The starting design was a minibinder of 86 residues that laid two helices against a largely helical face of its target, a polymerase beta nucleotidyltransferase domain-containing protein from Candidatus Acetothermia bacterium.

The target sequence: MDLGDLERKLCRYAREKGIEALYLFGSTASGKRTPLSDVDIAVLLPEDVPEDRYLERRLEMIAELSDLLKTDEIDLVILNRAPPLLAHRVITRGKLVFVRDDIRRTRFEARAIQEYLDTKPLYELESRYMRERIKEGRFGDRS

The starting binder: RRRRRRRRMKREDLEEIQDFLKAILKLLDEIKDLLRQLKDIAERIAEDDEDSEDAEEQMEEIVEEIRDLVKEIPILFNAIALIMEE

Every structure and outcome here came from computation, and none from an assay.

On the binder's first helix, E16 formed salt bridges with target R107 and R111, while F20 rested against target A110, R111 and Q114. Farther along, L27 met target L117, and K26 and E30 paired with target D118 and K120, respectively. On the second helix, E72 hydrogen-bonded to target H88, I75 and L76 gathered around target I113, and L82 lay against target I103 and T106. All edits were to the binder.

Trial 1 made D19→E, A23→L, L69→M and I75→V. D19 and A23 had touched target Q114, I75 had met target E109 and I113, and L69 had no steady partner. The variant was predicted to associate far less readily than the starting design. L23 and V75 reached additional target residues, but the binder shifted, E19 only grazed target Q114, and K26 lost its salt bridge to target D118. The new contacts may have come at the expense of the overall fit.

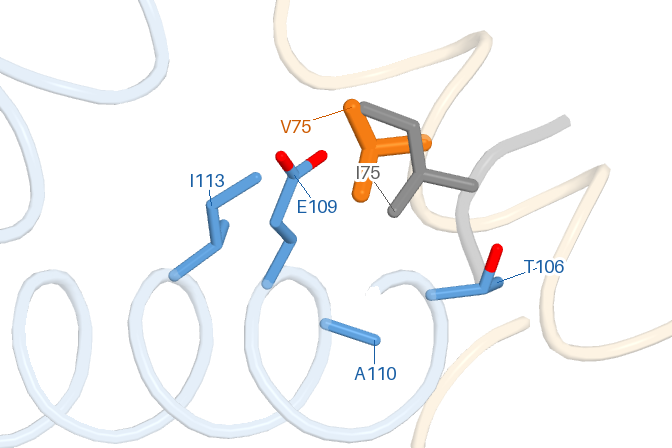
I75→V beside target T106, E109, A110 and I113, with the old side chain gray, the new one orange and target residues blue. Only one of the repeated predictions is pictured each time, with dashes for its possible hydrogen bonds; the discussion ignores those that don't recur across predictions.

Trial 2 combined A23→K, E72→D, L82→I and I83→V. On the target, A23 had touched Q114; E72 had met H88, T92 and I113; L82 had met I103 and T106; and I83 had met R107. The predicted binding outlook was neutral, so the starting design stayed. In a shifted pose, K23 took over the bridge to target D118 from binder K26, and the shorter D72 kept target H88 but lost T92. Gains and losses plausibly balanced.

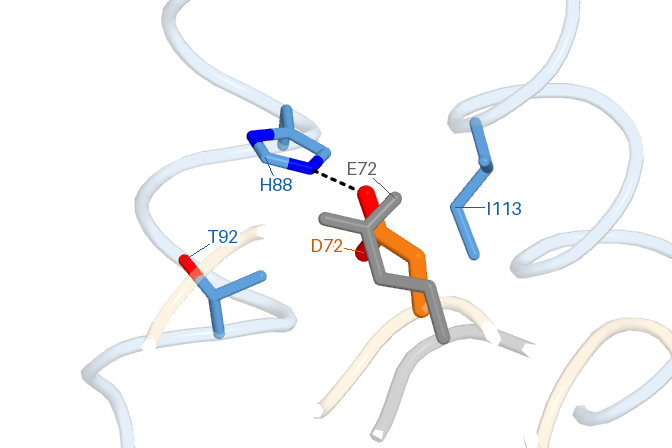
E72→D beside target H88, T92 and I113.

Trial 3 introduced E16→R, F20→W, D68→W and A79→G. E16 had paired with target R107 and R111, F20 had covered target A110, R111 and Q114, A79 had grazed target T106 and A110, and D68 had no steady partner. The modelled interaction lost a great deal of strength against the best design so far. The binder could not be placed reliably, so charge repulsion at R16 and crowding by W20 were only possible explanations.

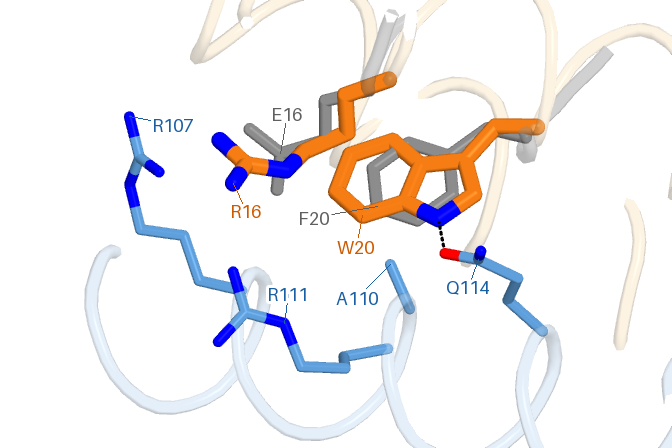
F20→W and E16→R near target R107, A110, R111 and Q114.

Trial 4 made R44→Q and D54→Y, at positions without lasting target contact. The variant was predicted to associate about as readily as the best design so far, which stayed in place. Neither new side chain engaged the target, probably explaining why so little changed.

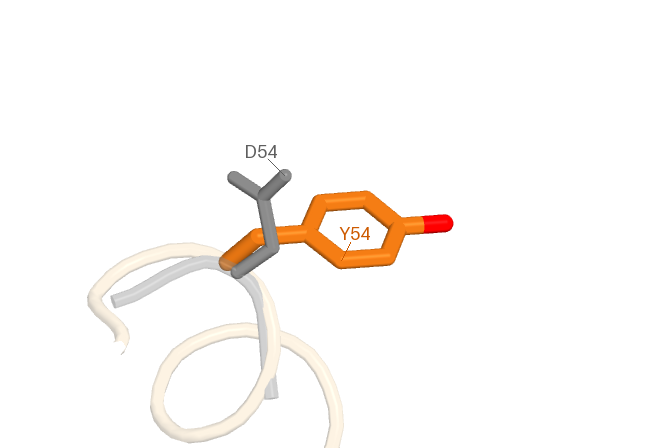
D54→Y, with the old binder laid onto the new pose and no target residue close enough to draw.

Trial 5 brought together E16→Y, F20→W, I75→T and L76→V. E16 and F20 had shared target R111, while I75 and L76 had shared target I113. The predicted binding outlook was strongly negative, and no dependable pose emerged. Removing an acid that faced arginines while reshaping three hydrophobic contacts may have undermined both helices' fit, though no single edit could be blamed.

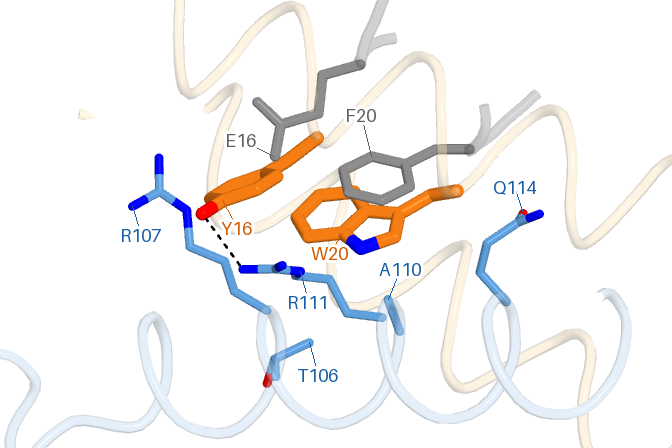
F20→W and E16→Y near target T106, R107, A110, R111 and Q114.

Trial 6 made Q58→L, E64→D, E72→Q and A81→K. Only E72 had steadily touched the target, at H88, T92 and I113. The modelled interaction roughly kept its strength, and the edits were not retained. The pose shifted, bringing binder A55 and L58 against target F139. Q72 preserved the glutamate's contacts, suggesting that the hydrogen bond to target H88 needed no negative charge.

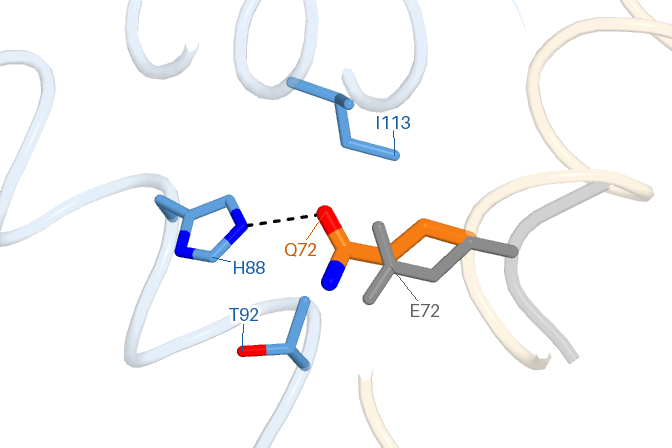
E72→Q beside target H88, T92 and I113.

Trial 7 paired E72→R with L76→T. E72 had hydrogen-bonded to target H88, and L76 had covered target A110 and I113. The variant was predicted to associate far less readily than the best design so far, and its placement was uncertain. Arginine may have been too long or unfavorably charged for its site, or the small, polar threonine may have covered the nonpolar patch poorly.

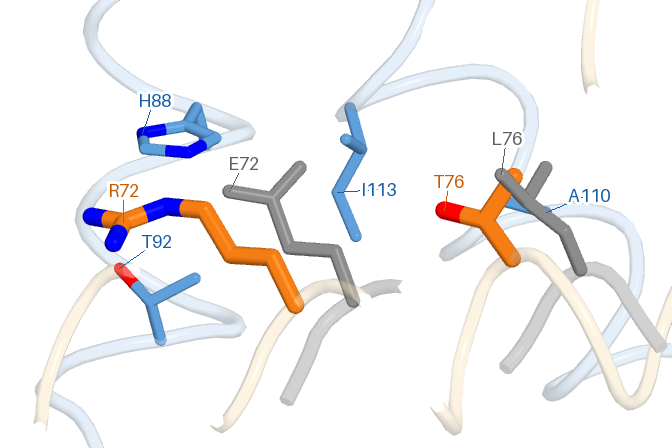
E72→R and L76→T near target H88, T92, A110 and I113.

Trial 8 made D19→T and A23→Y, where both old residues had leaned on target Q114. The computed binding outlook was strongly negative. There was no trustworthy pose from which to read contacts. A rigid tyrosine ring might have been hard to fit in an alanine's space, and threonine is a poor helix former, but neither effect was isolated.

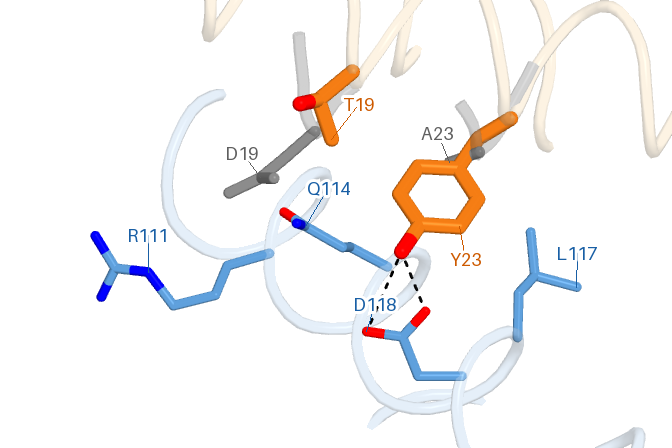
A23→Y and D19→T near target R111, Q114, L117 and D118.

Trial 9 combined N78→K and L82→I. N78 had only brushed target T106, and L82 had lain against target I103 and T106. The modelled interaction gained strength, and both edits were carried forward in a new best design so far. K78 settled against target T106 and formed a salt bridge with target D102, though it also approached the positive target R105. I82 kept the leucine's partners and added target R107. Closer packing around this target helix may have helped, but the credit belonged to the pair.

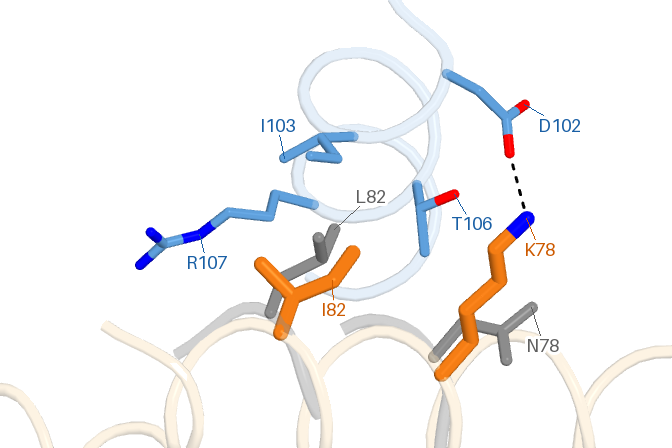
L82→I and N78→K near target D102, I103, T106 and R107, with the old binder laid onto the new pose.

Trial 10 made L27→M and R44→H. L27 had touched target L117, while R44 had no steady partner. The variant was predicted to associate less readily than the best design so far. M27 reached target I113 as well as L117, but the binder moved and its F20 lost target R111. That disturbance may have outweighed a new salt bridge between binder D68 and target R93.

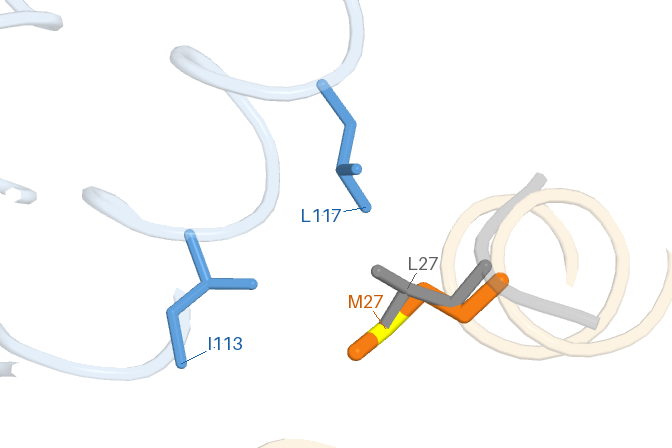
L27→M beside target I113 and L117, with the old binder overlaid on the new pose.

Trial 11 introduced D19→N, A23→S, E30→Y and E72→Q. D19 and A23 had touched target Q114, E30 had paired with target K120, and E72 had bonded to target H88. The predicted binding outlook was neutral, and nothing was kept. N19 and S23 made only glancing contact, Q72 held the hydrogen bond, and Y30 lay against target L117 and K120. Aromatic packing perhaps compensated for the lost salt bridge.

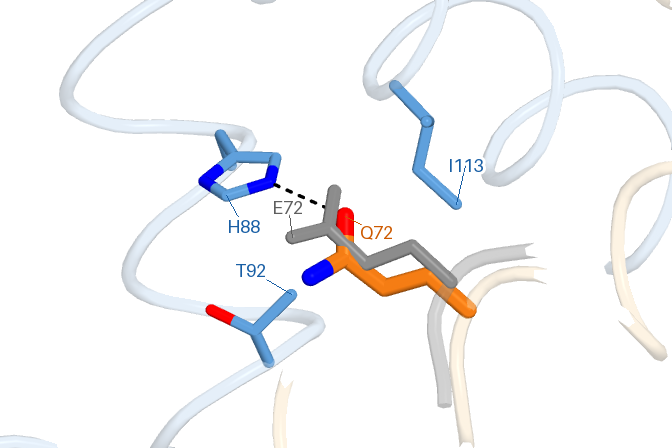
E72→Q with target H88, T92 and I113.

Trial 12 made Q37→G, R44→Q, A79→R and I82→Q. Q37 and R44 had no regular partners, A79 had skimmed target T106 and A110, and I82 had covered target I103, T106 and R107. The modelled interaction lost much of its strength, and the binder found no reliable placement. Arginine might have crowded the interface, Q82 might have weakened a nonpolar contact, and glycine might have loosened the first helix.

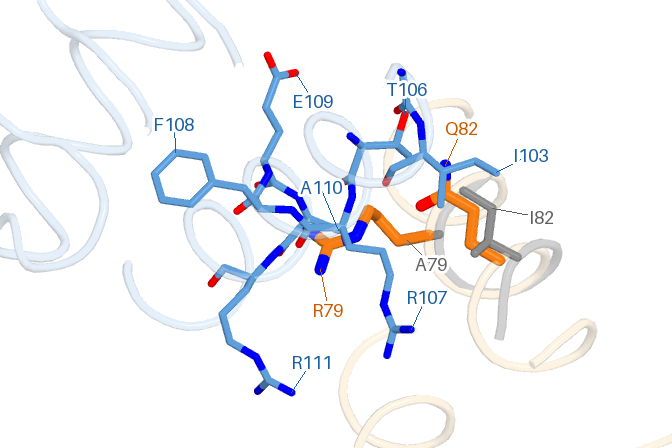
I82→Q and A79→R near target I103, T106, R107 and A110, with the variant laid onto the earlier design's pose.

Trial 13 combined D19→N, R44→Q, E72→Q and K78→L. D19 had touched target Q114, E72 had bonded to target H88, K78 had engaged target D102 and T106, and R44 had no steady contact. The variant was predicted to associate about as readily as the best design so far, and was not adopted. L78 gave up the salt bridge but stayed against target T106, while binder D68 paired with target R93. The lysine's charge therefore seemed dispensable in this combination.

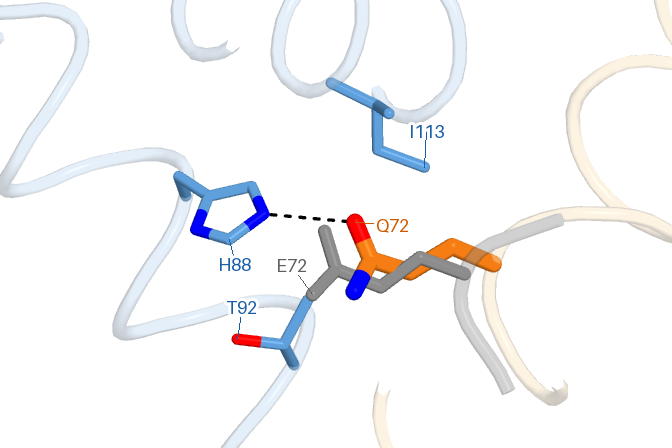
E72→Q next to target H88, T92 and I113.

Trial 14 made Q58→L, E72→Q, P74→A and E86→Q. Q58 and P74 had no steady partners, E72 had met target H88, T92 and I113, and E86, at the binder's tail, had paired with target R107. The predicted binding outlook was positive, and all four edits joined the best design so far. Q72 kept its contacts, Q86 hydrogen-bonded to target R107, and L58 and A74 made no lasting contact, so the contacts did not explain the gain. Replacing proline may have steadied the second helix, although that edit was never tested alone.

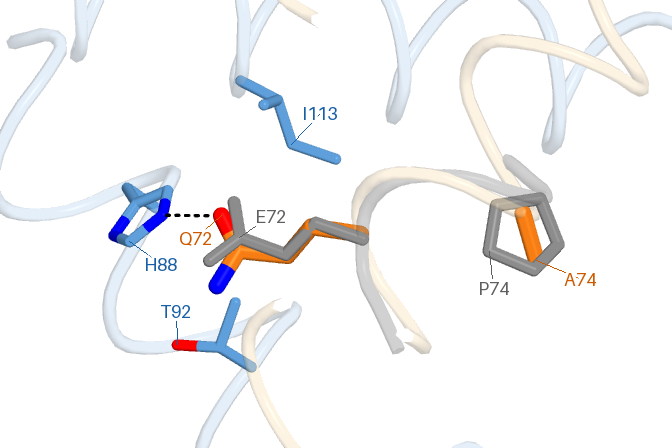
E72→Q and P74→A, shown with target H88, T92 and I113.

Trial 15 paired D33→E with R44→Q, both at first-helix positions lacking steady target contact. The modelled interaction kept about the same strength, and the edits were left behind. As the pose shifted, Q44 reached target F139 and binder I83 met target R107, contacts that apparently added little.

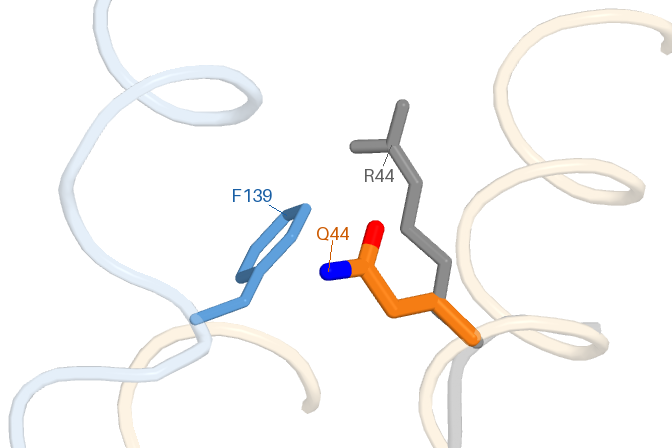
R44→Q beside target F139, with the old binder laid onto the new pose.

Trial 16 made L27→W and I82→E. L27 had rested on target L117, and I82 on target I103, T106 and R107. The variant was predicted to associate far less readily than the best design so far. In the altered pose W27 still met target L117, while E82 lost target R107 and sat near the negative target D102. Repulsion was a plausible cause, though the tryptophan's bulk could also have contributed.

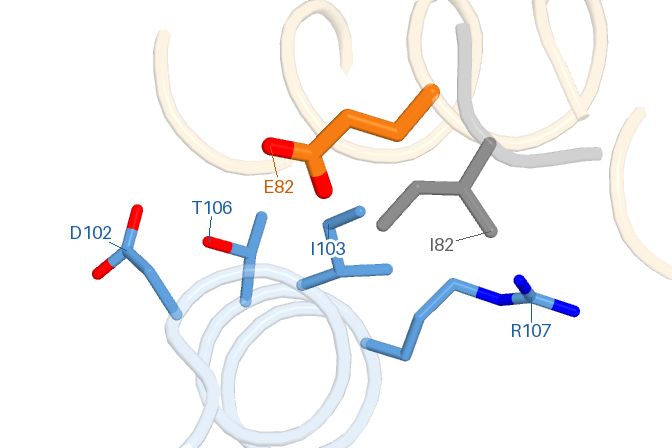
I82→E among target D102, I103, T106 and R107.

Trial 17 introduced E30→Y, D33→E, M59→A and K78→I. E30 had paired with target K120 near target E124, K78 had engaged target D102 and T106, and D33 and M59 had no steady partners. The computed binding outlook was neutral, so the best design so far stood. The binder shifted, with Y30 meeting target L122 and L125, E33 approaching the like-charged target E126, and I78 retaining target T106. Nonpolar contact may again have offset lost salt bridges.

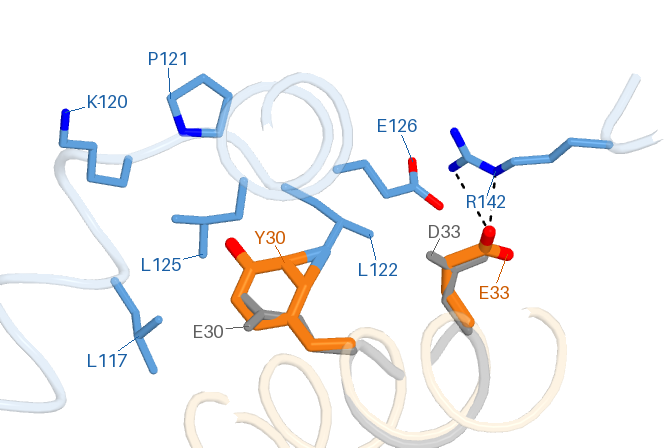
E30→Y and D33→E near target K120, L122, L125 and E126, with the old binder overlaid on the new pose.

Trial 18 made F20→D and Q72→L. F20 had covered target A110, R111 and Q114, and Q72 had bonded to target H88. The modelled interaction lost strength against the best design so far. D20 offered only a hydrogen bond to target Q114, L72 lost target H88, and the pose shifted, breaking the bridges from binder E16 and D19 to target R111. Losing the ring, the bond to the histidine, or both probably mattered.

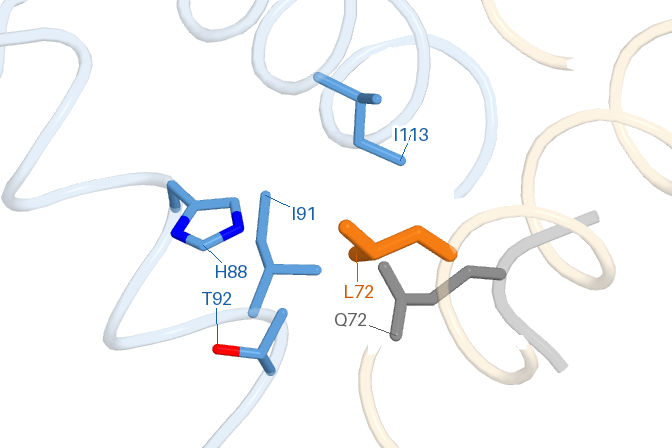
Q72→L beside target H88, I91, T92 and I113.

The best design overall came from trial 14 and carried Q58→L, E72→Q, P74→A, N78→K, L82→I and E86→Q. Its interface was modelled with confidence, and it was predicted to bind better than the start.

Its sequence: RRRRRRRRMKREDLEEIQDFLKAILKLLDEIKDLLRQLKDIAERIAEDDEDSEDAEELMEEIVEEIRDLVKQIAILFKAIAIIMEQ

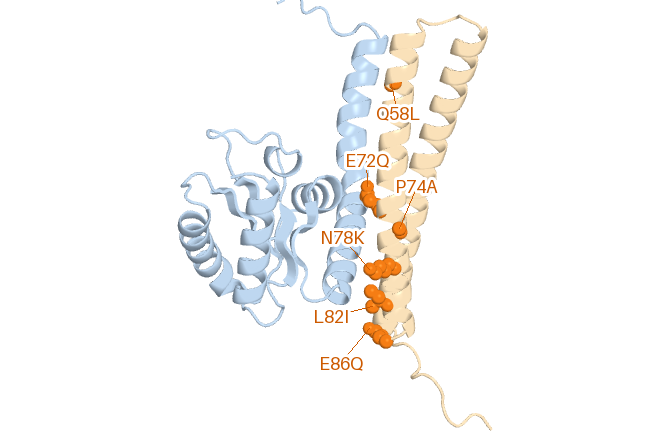
The whole final complex, with the target pale blue, the binder pale orange and side chains that differ from the start as orange spheres.

For this target, the predictions favored a hydrophobic strip on the binder: F20 over target A110, R111 and Q114, L27 against target L117, I75 and L76 around target I113, and I82 against target I103, T106 and R107. Around it, they favored an acid at binder position 16 facing target R107 and R111, a lysine within reach of target D118, and a modest-sized hydrogen-bonding side chain at binder position 72 for target H88. Binder position 78 accepted lysine, leucine or isoleucine against target T106, and position 30 accepted glutamate or tyrosine. Alanine in place of the helical proline at binder position 74 may also have helped.

Because edits always came in groups, the warnings were inferences. The predictions disfavored binders with arginine or tyrosine at 16, tryptophan or aspartate at 20, leucine or tyrosine at 23, methionine or tryptophan at 27, arginine or leucine at 72, smaller side chains at 75 and 76, glycine or arginine at 79, or a polar or acidic residue at 82.